Target, the phosphocarrier protein HPr from Eubacteriales: MESFTYTIKCEIGIHARPAAMLVKQTQSYTSEVILSAQGKRANAKKLLAVLKLGVSKEVKVTVTLEGPDEAKEAQILEQYFQKNL

Starting nanobody, numbered sequentially along the chain: EVQLVESGGGLVQPGGSLRLSCAASGRTDDIYAMAWFRQAPGQEREFVAGINLRNGRTLYADSVRGRFTNSRDNSKNTLYLQMNSLRAEDTAVYYCAALEGQATFVYEDESYYNYWGQGTLVTVSS

The predicted pose of the binder on its target:
């Protein structure tokens, strides 16, 4: 299991296009990917689940990866957050 | 803007030791990780050692594990690389690099690093 935390910088948070793009990113992974924020959890490969988290700017999220490629995919995903969120 | 200045390079015999320093200045508040890379003549630049400044995670290339150690001073503006049991293949220009922005991990891929020093030459020769 790999995990990282990230405080959202994107003005609209993880909604609309940012959420769709994040889901598209995670769907390419072999790992299970879970977003946790504000006491809720979502499968990051499912758009409606991610949208229901209601993650806005400045919310701290925890991202957890579980799978055979978790170490590599965690680093790629953290970089994705740094560049896009 | 962040500036990185390496020092401490020089000529040393095999089996010897050197300590490299990297002084960071400027807007360092958002620097989350620092690392050493090296480039031998005719070779691609390769990762040597790194440290995450917020959580203390370290990473070493297999070729230097057990011989090189990252550390930093109490001010946290200077990164050190202690190099022991030096070998001829350690001869290279050593670069300090810094990663700006939130990070939990230490990255080996140089493309993740935003700021770079000019390098300091280490020559290991008998």
């Amino acid at each position: 299991m790999e995990s990282f935390t990230y405080t959202i910088k994107c003005e609209i948070g993880i909604h609309a296009r940012p959420a769709a793009m994040l889901v598209k990113q995670t769907q390419s992974y072999t790992s299970e990917v879970i977003l946790s924020a504000q006491g809720k959890r979502a499968n990051a490969k499912k758009l409606l689940a991610v949208l229901k988290l209601g993650v806005s700017k400045e919310v701290k999220v925890t991202v957890t990866l579980e799978g055979p490629d978790e170490a590599k995919e965690a680093q790629i995903l953290e970089q994705y957050f740094q560049k896009n969120l | 803007e962040v500036q990185l200045v390496e020092s401490g390079g020089g000529l040393v015999q095999p089996g010897g030791s050197l300590r490299l320093s990297c002084a960071a200045s400027g807007r360092t508040d958002d620097i989350y990780a620092m690392a050493w890379f090296r480039q031998a003549p005719g070779q691609e630049r390769e990762f040597v050692a790194g440290i995450n400044l917020r959580n203390g995670r370290t990473l070493y290339a297999d070729s230097v594990r057990g011989r090189f150690t990252n550390s930093r001073d109490n001010s946290k503006n200077t990164l050190y690389l202690q190099m022991n049991s030096l070998r001829a293949e350690d001869t290279a220009v050593y670069y300090c690099a810094a990663l700006e922005g939130q990070a939990t991990f230490v990255y080996e891929d140089e493309s993740y690093y935003n700021y770079w020093g000019q390098g300091t030459l280490v020559t290991v020769s008998s």

No experiment stands behind these structures or binding outcomes; all are computed predictions.

## Variant 1

What impact does Thr104Val/Tyr107Gly/Tyr112Trp have on the nanobody's binding strength?

Prediction: Binding strength decreases sharply, and the starting design remains the template. In the binder's CDR3, Thr104 and Tyr107 hydrogen-bond to target Glu78, and Tyr112 to target Gln79. The changes remove all three hydroxyls, a plausible reason why no reliable complex emerges, though their effects cannot be separated.

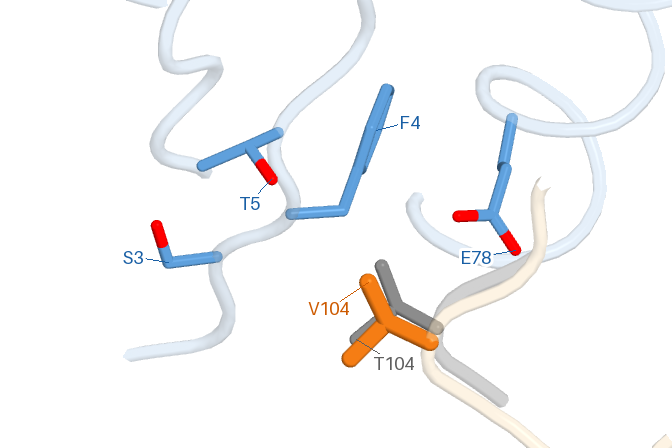
Thr104Val laid onto the template's pose, with the old side chain gray, the new one orange, and target Ser3, Phe4, Thr5 and Glu78 blue. The close-ups each come from a single predicted structure, whose polar contacts are dashed; only those that persist from model to model count as bonds in the text.

## Variant 2

What does Tyr107Pro/Glu108Ile/Tyr112Leu do to affinity for the target?

Prediction: It raises it, and this variant becomes the template. Pro107 gives up tyrosine's hydrogen bond and only grazes target Gln75 and Glu78. Ile108, replacing a glutamate with no stable contact, rests against Gln75 and bonds to it through the backbone. Leu112 trades a hydrogen bond to Gln79 for packing against Glu78 and Gln82.

The binder also shifts. Its Arg57 gains a salt bridge to target Glu2, its Ala103 meets Phe4, and its Gln102 leaves Tyr6 and Thr7 to pair with the backbone of Thr5. Shedding a negative charge near an acidic surface may help, but no single change can take the credit.

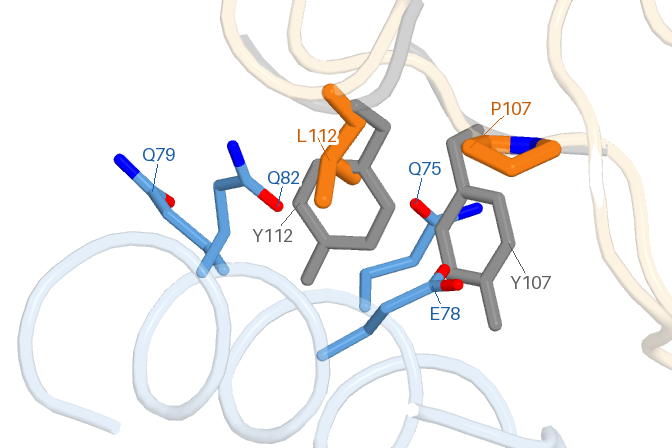
Tyr112Leu and Tyr107Pro near target Gln75, Glu78, Gln79 and Gln82, with the old binder laid onto the new pose.

## Variant 3

Suppose Phe105Gly/Ile108Tyr is introduced. Is binding expected to drop?

Prediction: Yes, steeply. The binder's Phe105 lies against target Glu2, Phe4, Ala74, Gln75 and Glu78, spanning strand and helix. Glycine has no side chain to fill that space, while tyrosine adds bulk where Ile108 meets Gln75. The variant cannot be placed with confidence; losing the Phe105 ring is the likelier cause, though it is not tested alone.

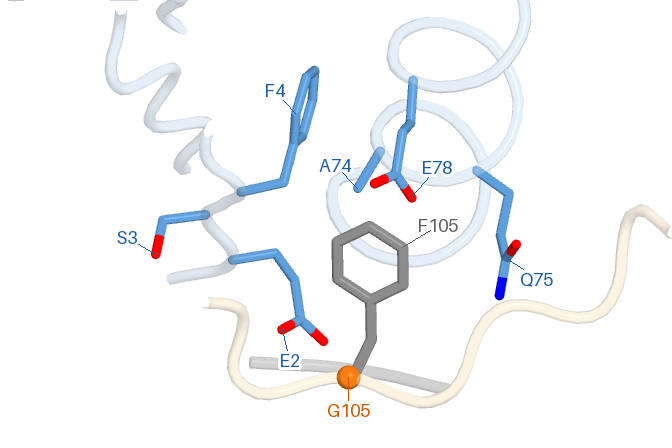
Phe105Gly laid onto the template's pose, among target Glu2, Phe4, Ala74, Gln75 and Glu78.

## Variant 4

Does Ala103Ser cost anything in binding?

Prediction: Yes, a great deal of binding is lost. The binder's Ala103 sits against target Phe4, and with serine there the model finds no dependable arrangement. A hydroxyl may suit an aromatic neighbor less well than a plain methyl, but that hardly explains so large a loss.

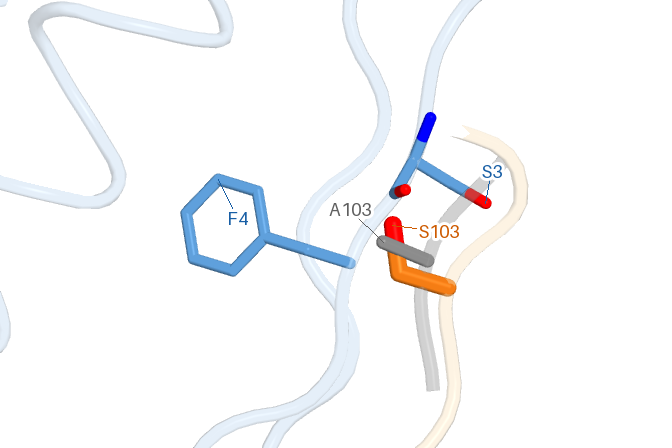
Ala103Ser laid onto the template's pose, beside target Ser3 and Phe4.

## Variant 5

Does Thr104Asn/Asp109Tyr/Leu112Tyr leave affinity intact?

Prediction: No, affinity drops far below the template's. The binder's Thr104 now hydrogen-bonds to target Glu2 and the Ser3 backbone, Asp109 bonds to Gln79, and Leu112 lies against Glu78 and Gln82. The variant's placement is uncertain. Two added rings could crowd the helix, or asparagine could disturb the strand contact.

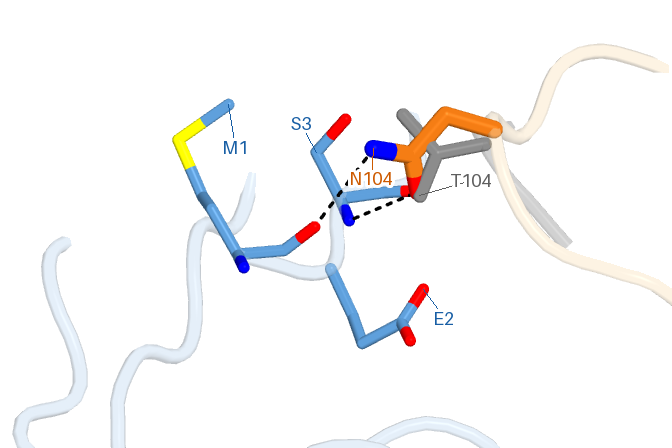
Thr104Asn beside target Met1, Glu2 and Ser3.

## Variant 6

How does Gln102Arg affect binding strength?

Prediction: Binding strength decreases greatly. The binder's Gln102 lies against target Thr5 and pairs with it backbone to backbone. Arginine has the same backbone atoms, yet gives no trustworthy complex. Its long, charged side chain may fit poorly along this strand.

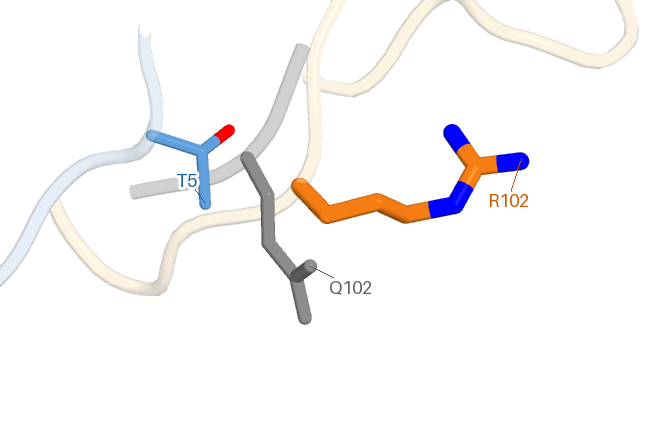
Gln102Arg laid onto the template's pose, beside target Thr5.

## Variant 7

What happens to affinity with Leu99Lys?

Prediction: It rises, and Lys99 joins the template. Leu99, near the start of the binder's CDR3, makes no lasting target contact. Lysine reaches Glu78 on the target helix and forms a salt bridge. Since this is the only change, that pairing of opposite charges is the likely source of the gain.

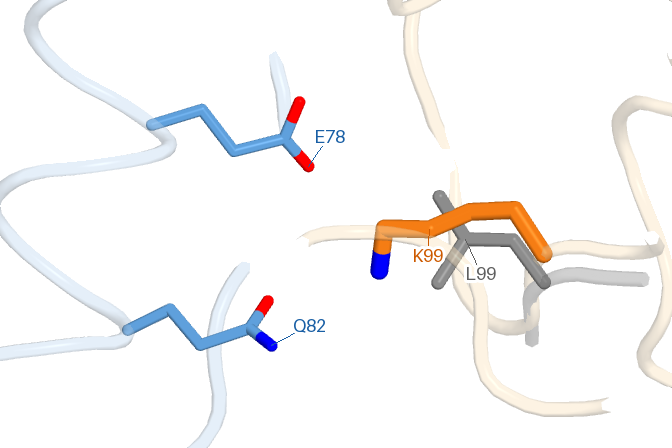
Leu99Lys near target Glu78 and Gln82.

## Variant 8

Assume Thr104Arg/Ser111Leu is made. Should binding drop?

Prediction: Yes, by a wide margin. The binder's Thr104 bonds to target Glu2 and Ser3, and the backbone of its Ser111 to Gln82. Both replacements are much larger, and no reliable binding mode remains. Arginine might seem a good partner for Glu2, but an opposite charge helps only if the side chain fits.

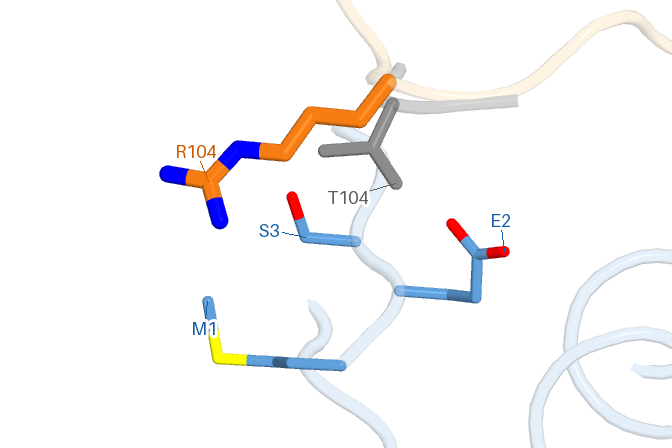
Thr104Arg laid onto the template's pose, beside target Met1, Glu2 and Ser3.

## Variant 9

Is there a binding cost to Ala103Pro?

Prediction: Yes, a heavy one. The binder's Ala103 touches target Phe4 and sits between Gln102 and Thr104, which both pair with the target's strand. Proline restricts the backbone and removes an amide hydrogen, which may distort this stretch. The resulting complex is too uncertain to show how.

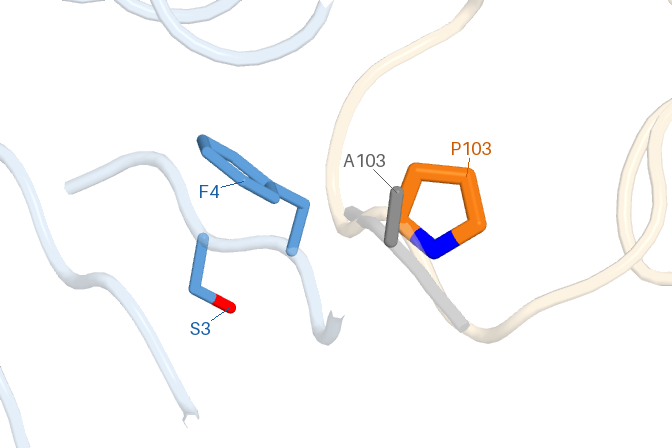
Ala103Pro beside target Ser3 and Phe4.

## Variant 10

Does affinity survive Thr104Phe/Pro107Tyr intact?

Prediction: No, it drops severely. Phenylalanine cannot make the side-chain hydrogen bonds that the binder's Thr104 offers near target Glu2 and Ser3. Tyrosine restores the starting residue at 107, where proline only brushes Gln75 and Glu78, but the shifted loop may no longer have room for it. No convincing complex forms, and either change could be responsible.

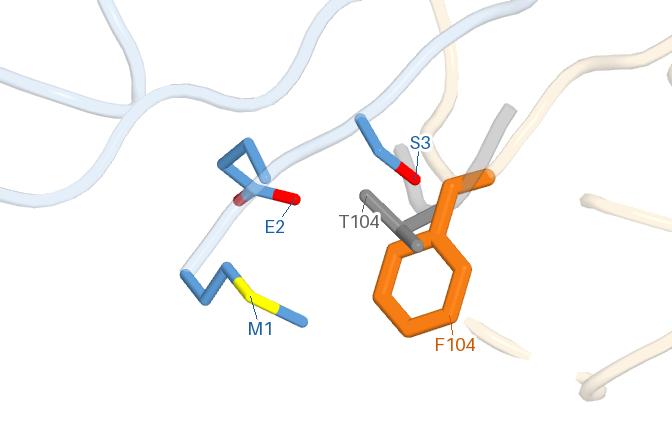
Thr104Phe laid onto the template's pose, beside target Met1, Glu2 and Ser3.

## Variant 11

What is the impact of Gly101Ser/Thr104His on binding strength?

Prediction: Binding strength decreases markedly. The binder's Gly101 only skims target Thr5, although its flexibility may matter to the loop. Histidine puts a ring where Thr104 bonds to Glu2 and Ser3, and the binder's position becomes unclear. Every replacement of Thr104 so far accompanies a large loss, but always alongside other changes.

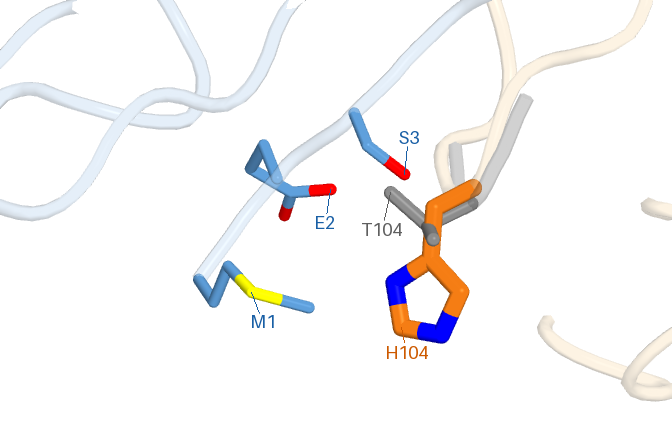
Thr104His beside target Met1, Glu2 and Ser3.

## Variant 12

What does Ile108Pro do to affinity?

Prediction: It lowers it substantially. Proline still lies against target Gln75, but the backbone hydrogen bond that Ile108 makes to that residue disappears, as does the one from the binder's Val106. Proline has no amide hydrogen to donate and may also bend the loop. Nonpolar contact alone seems insufficient here.

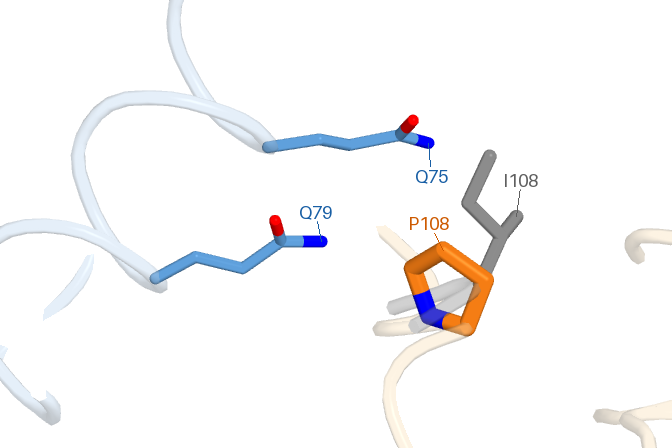
Ile108Pro near target Gln75 and Gln79.

## Variant 13

If Gln102His is introduced, is binding expected to drop?

Prediction: No, it stays about level, and the template keeps Gln102. Histidine preserves the backbone-to-backbone pairing with target Thr5, though a second hydrogen bond to Thr5 goes. Shorter than arginine and mostly uncharged, it appears to fit without adding anything.

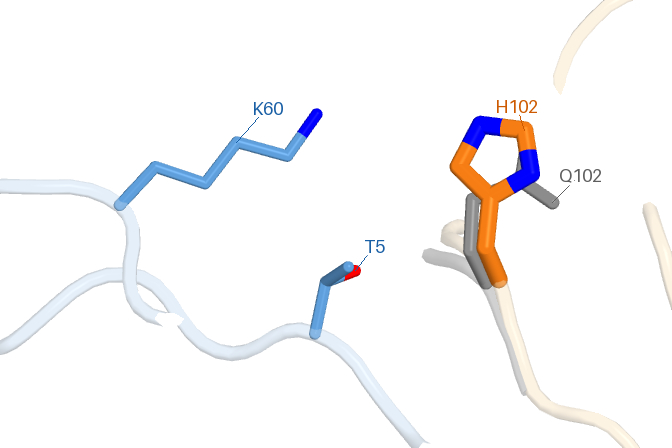
Gln102His near target Thr5 and Lys60.

## Variant 14

Does Arg57Tyr cost any binding?

Prediction: Yes, much is lost. Arg57, in the binder's CDR2, forms a salt bridge with target Glu2. Uncharged tyrosine makes no stable target contact in its place, suggesting that this charge pair is an important anchor outside CDR3.

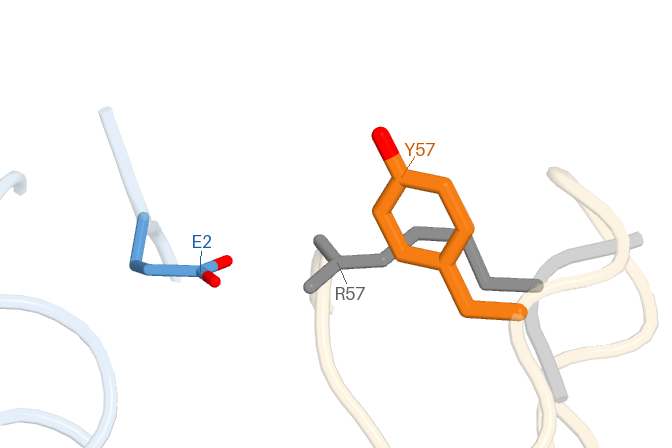
Arg57Tyr near target Glu2.

## Variant 15

Is affinity left intact by Tyr32Lys/Phe105Asn/Pro107His?

Prediction: No, it falls a long way. Tyr32 in the binder's CDR1 only grazes target Glu78, and Pro107 is similarly light on Gln75 and Glu78. Phe105, however, spans the surface from Phe4 to Ala74, which a small polar asparagine would cover poorly. That is the likeliest reason the model cannot settle on a complex, though the other changes may contribute.

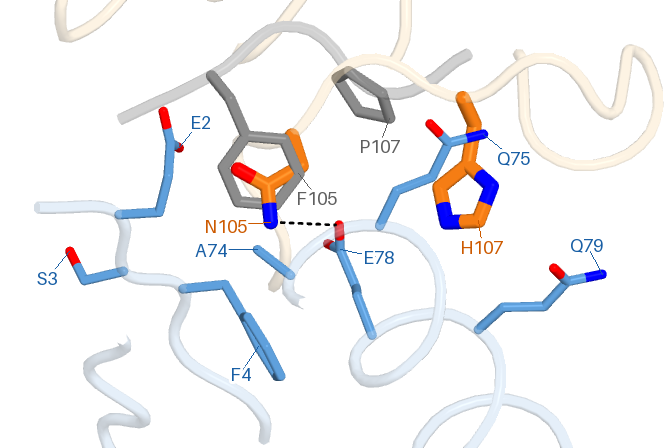
Phe105Asn and Pro107His near target Glu2, Phe4, Ala74, Gln75, Glu78 and Gln79.

## Variant 16

How does Tyr32Phe/Ala103Ser affect binding strength?

Prediction: Binding strength is essentially unaffected, and the template stands. The binder's Phe32 loses tyrosine's faint contact with target Glu78, while Ser103 rests against Phe4 as alanine does. The same serine causes a large predicted loss in variant 4, so its effect seems to depend on context. Lys99 or Phe32 may compensate, but the contacts do not settle this.

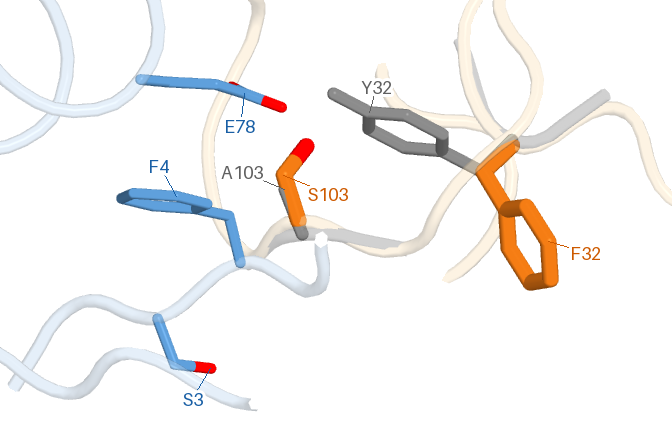
Ala103Ser and Tyr32Phe near target Ser3, Phe4 and Glu78.

## Variant 17

What does Tyr32Thr/Ser111Asp do to affinity for the target?

Prediction: It raises it, making this variant the template. The binder's Thr32 has no stable target contact where tyrosine skimmed Glu78. Asp111 loses serine's backbone hydrogen bond to Gln82 and comes just within reach of target Lys83, whose positive charge may attract it.

The binder shifts again. Its Lys99 settles against Gln82, and its Gln102 exchanges the Thr5 pairing for contact with Tyr6 and a hydrogen bond to the Thr7 backbone. Binder Ala103 leaves Phe4, and Thr104 lets go of Glu2. The changed residues touch so little that the gain may come from this repositioning, and neither can be credited alone.

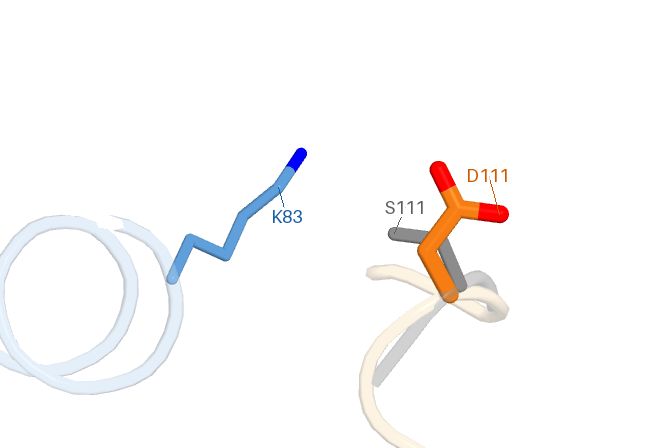
Ser111Asp near target Lys83, with the old binder laid onto the new pose.

## Variant 18

Suppose Arg57Asn is introduced. Should binding drop?

Prediction: Yes, it drops, and the template keeps Arg57. Asparagine is short and neutral, so the salt bridge to target Glu2 goes and nothing steady replaces it. As with tyrosine, polarity seems no substitute for arginine's charge and reach.

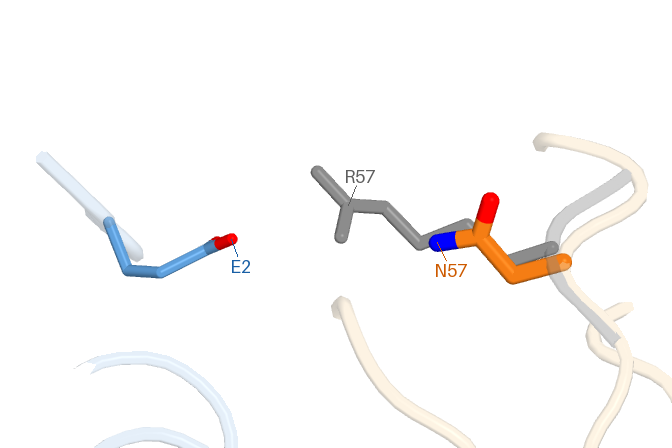
Arg57Asn near target Glu2.

## What the predictions favor

The best design is variant 17, predicted to bind far better than the start, with a confidently modelled interface. It carries Tyr32Thr/Leu99Lys/Tyr107Pro/Glu108Ile/Ser111Asp/Tyr112Leu.

Final sequence: EVQLVESGGGLVQPGGSLRLSCAASGRTDDITAMAWFRQAPGQEREFVAGINLRNGRTLYADSVRGRFTNSRDNSKNTLYLQMNSLRAEDTAVYYCAAKEGQATFVPIDEDLYNYWGQGTLVTVSS

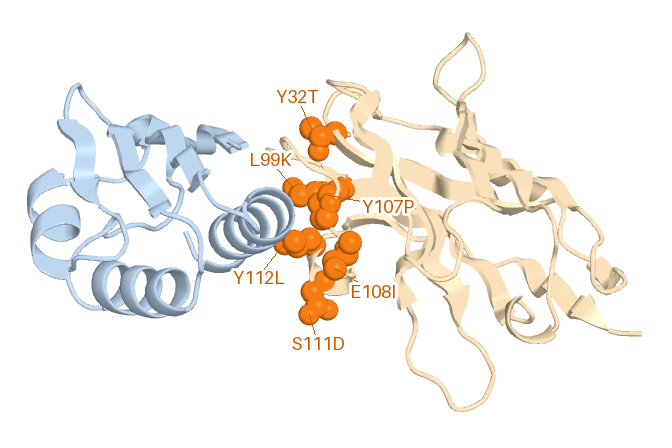
The whole final complex, with the target pale blue, the binder pale orange and side chains that differ from the start as orange spheres.

The predictions favor a CDR3 that spans the target's first strand and the helix from Ala74 to Lys83. At its center they favor the binder's aromatic Phe105, against target Phe4, Ala74, Gln75 and Glu78, and the small, polar Thr104, which in the final complex touches Phe4 and bonds to Glu78. Both preferences rest on variants with several changes. Binder Gln102 follows the strand at Tyr6 and Thr7; histidine is tolerated there in an earlier pose.

Along the helix, the binder's backbone does much of the hydrogen bonding, from Val106 to target Gln75 and from Ile108 and Asp109 to Gln79. Aliphatic side chains add packing, with binder Pro107 against Gln79 and Leu112 against Gln79, Gln82 and Lys83.

Complementary charges complete the interface. Binder Arg57 pairs with target Glu2, and binder Asp109 with target Lys83. Lysine is favored at binder position 99, where it first pairs with Glu78 and finally lies against Gln82.

The predictions argue against neutral residues at binder position 57, arginine at 102, proline at 103 or 108 and, less directly, replacing Thr104 or shrinking Phe105.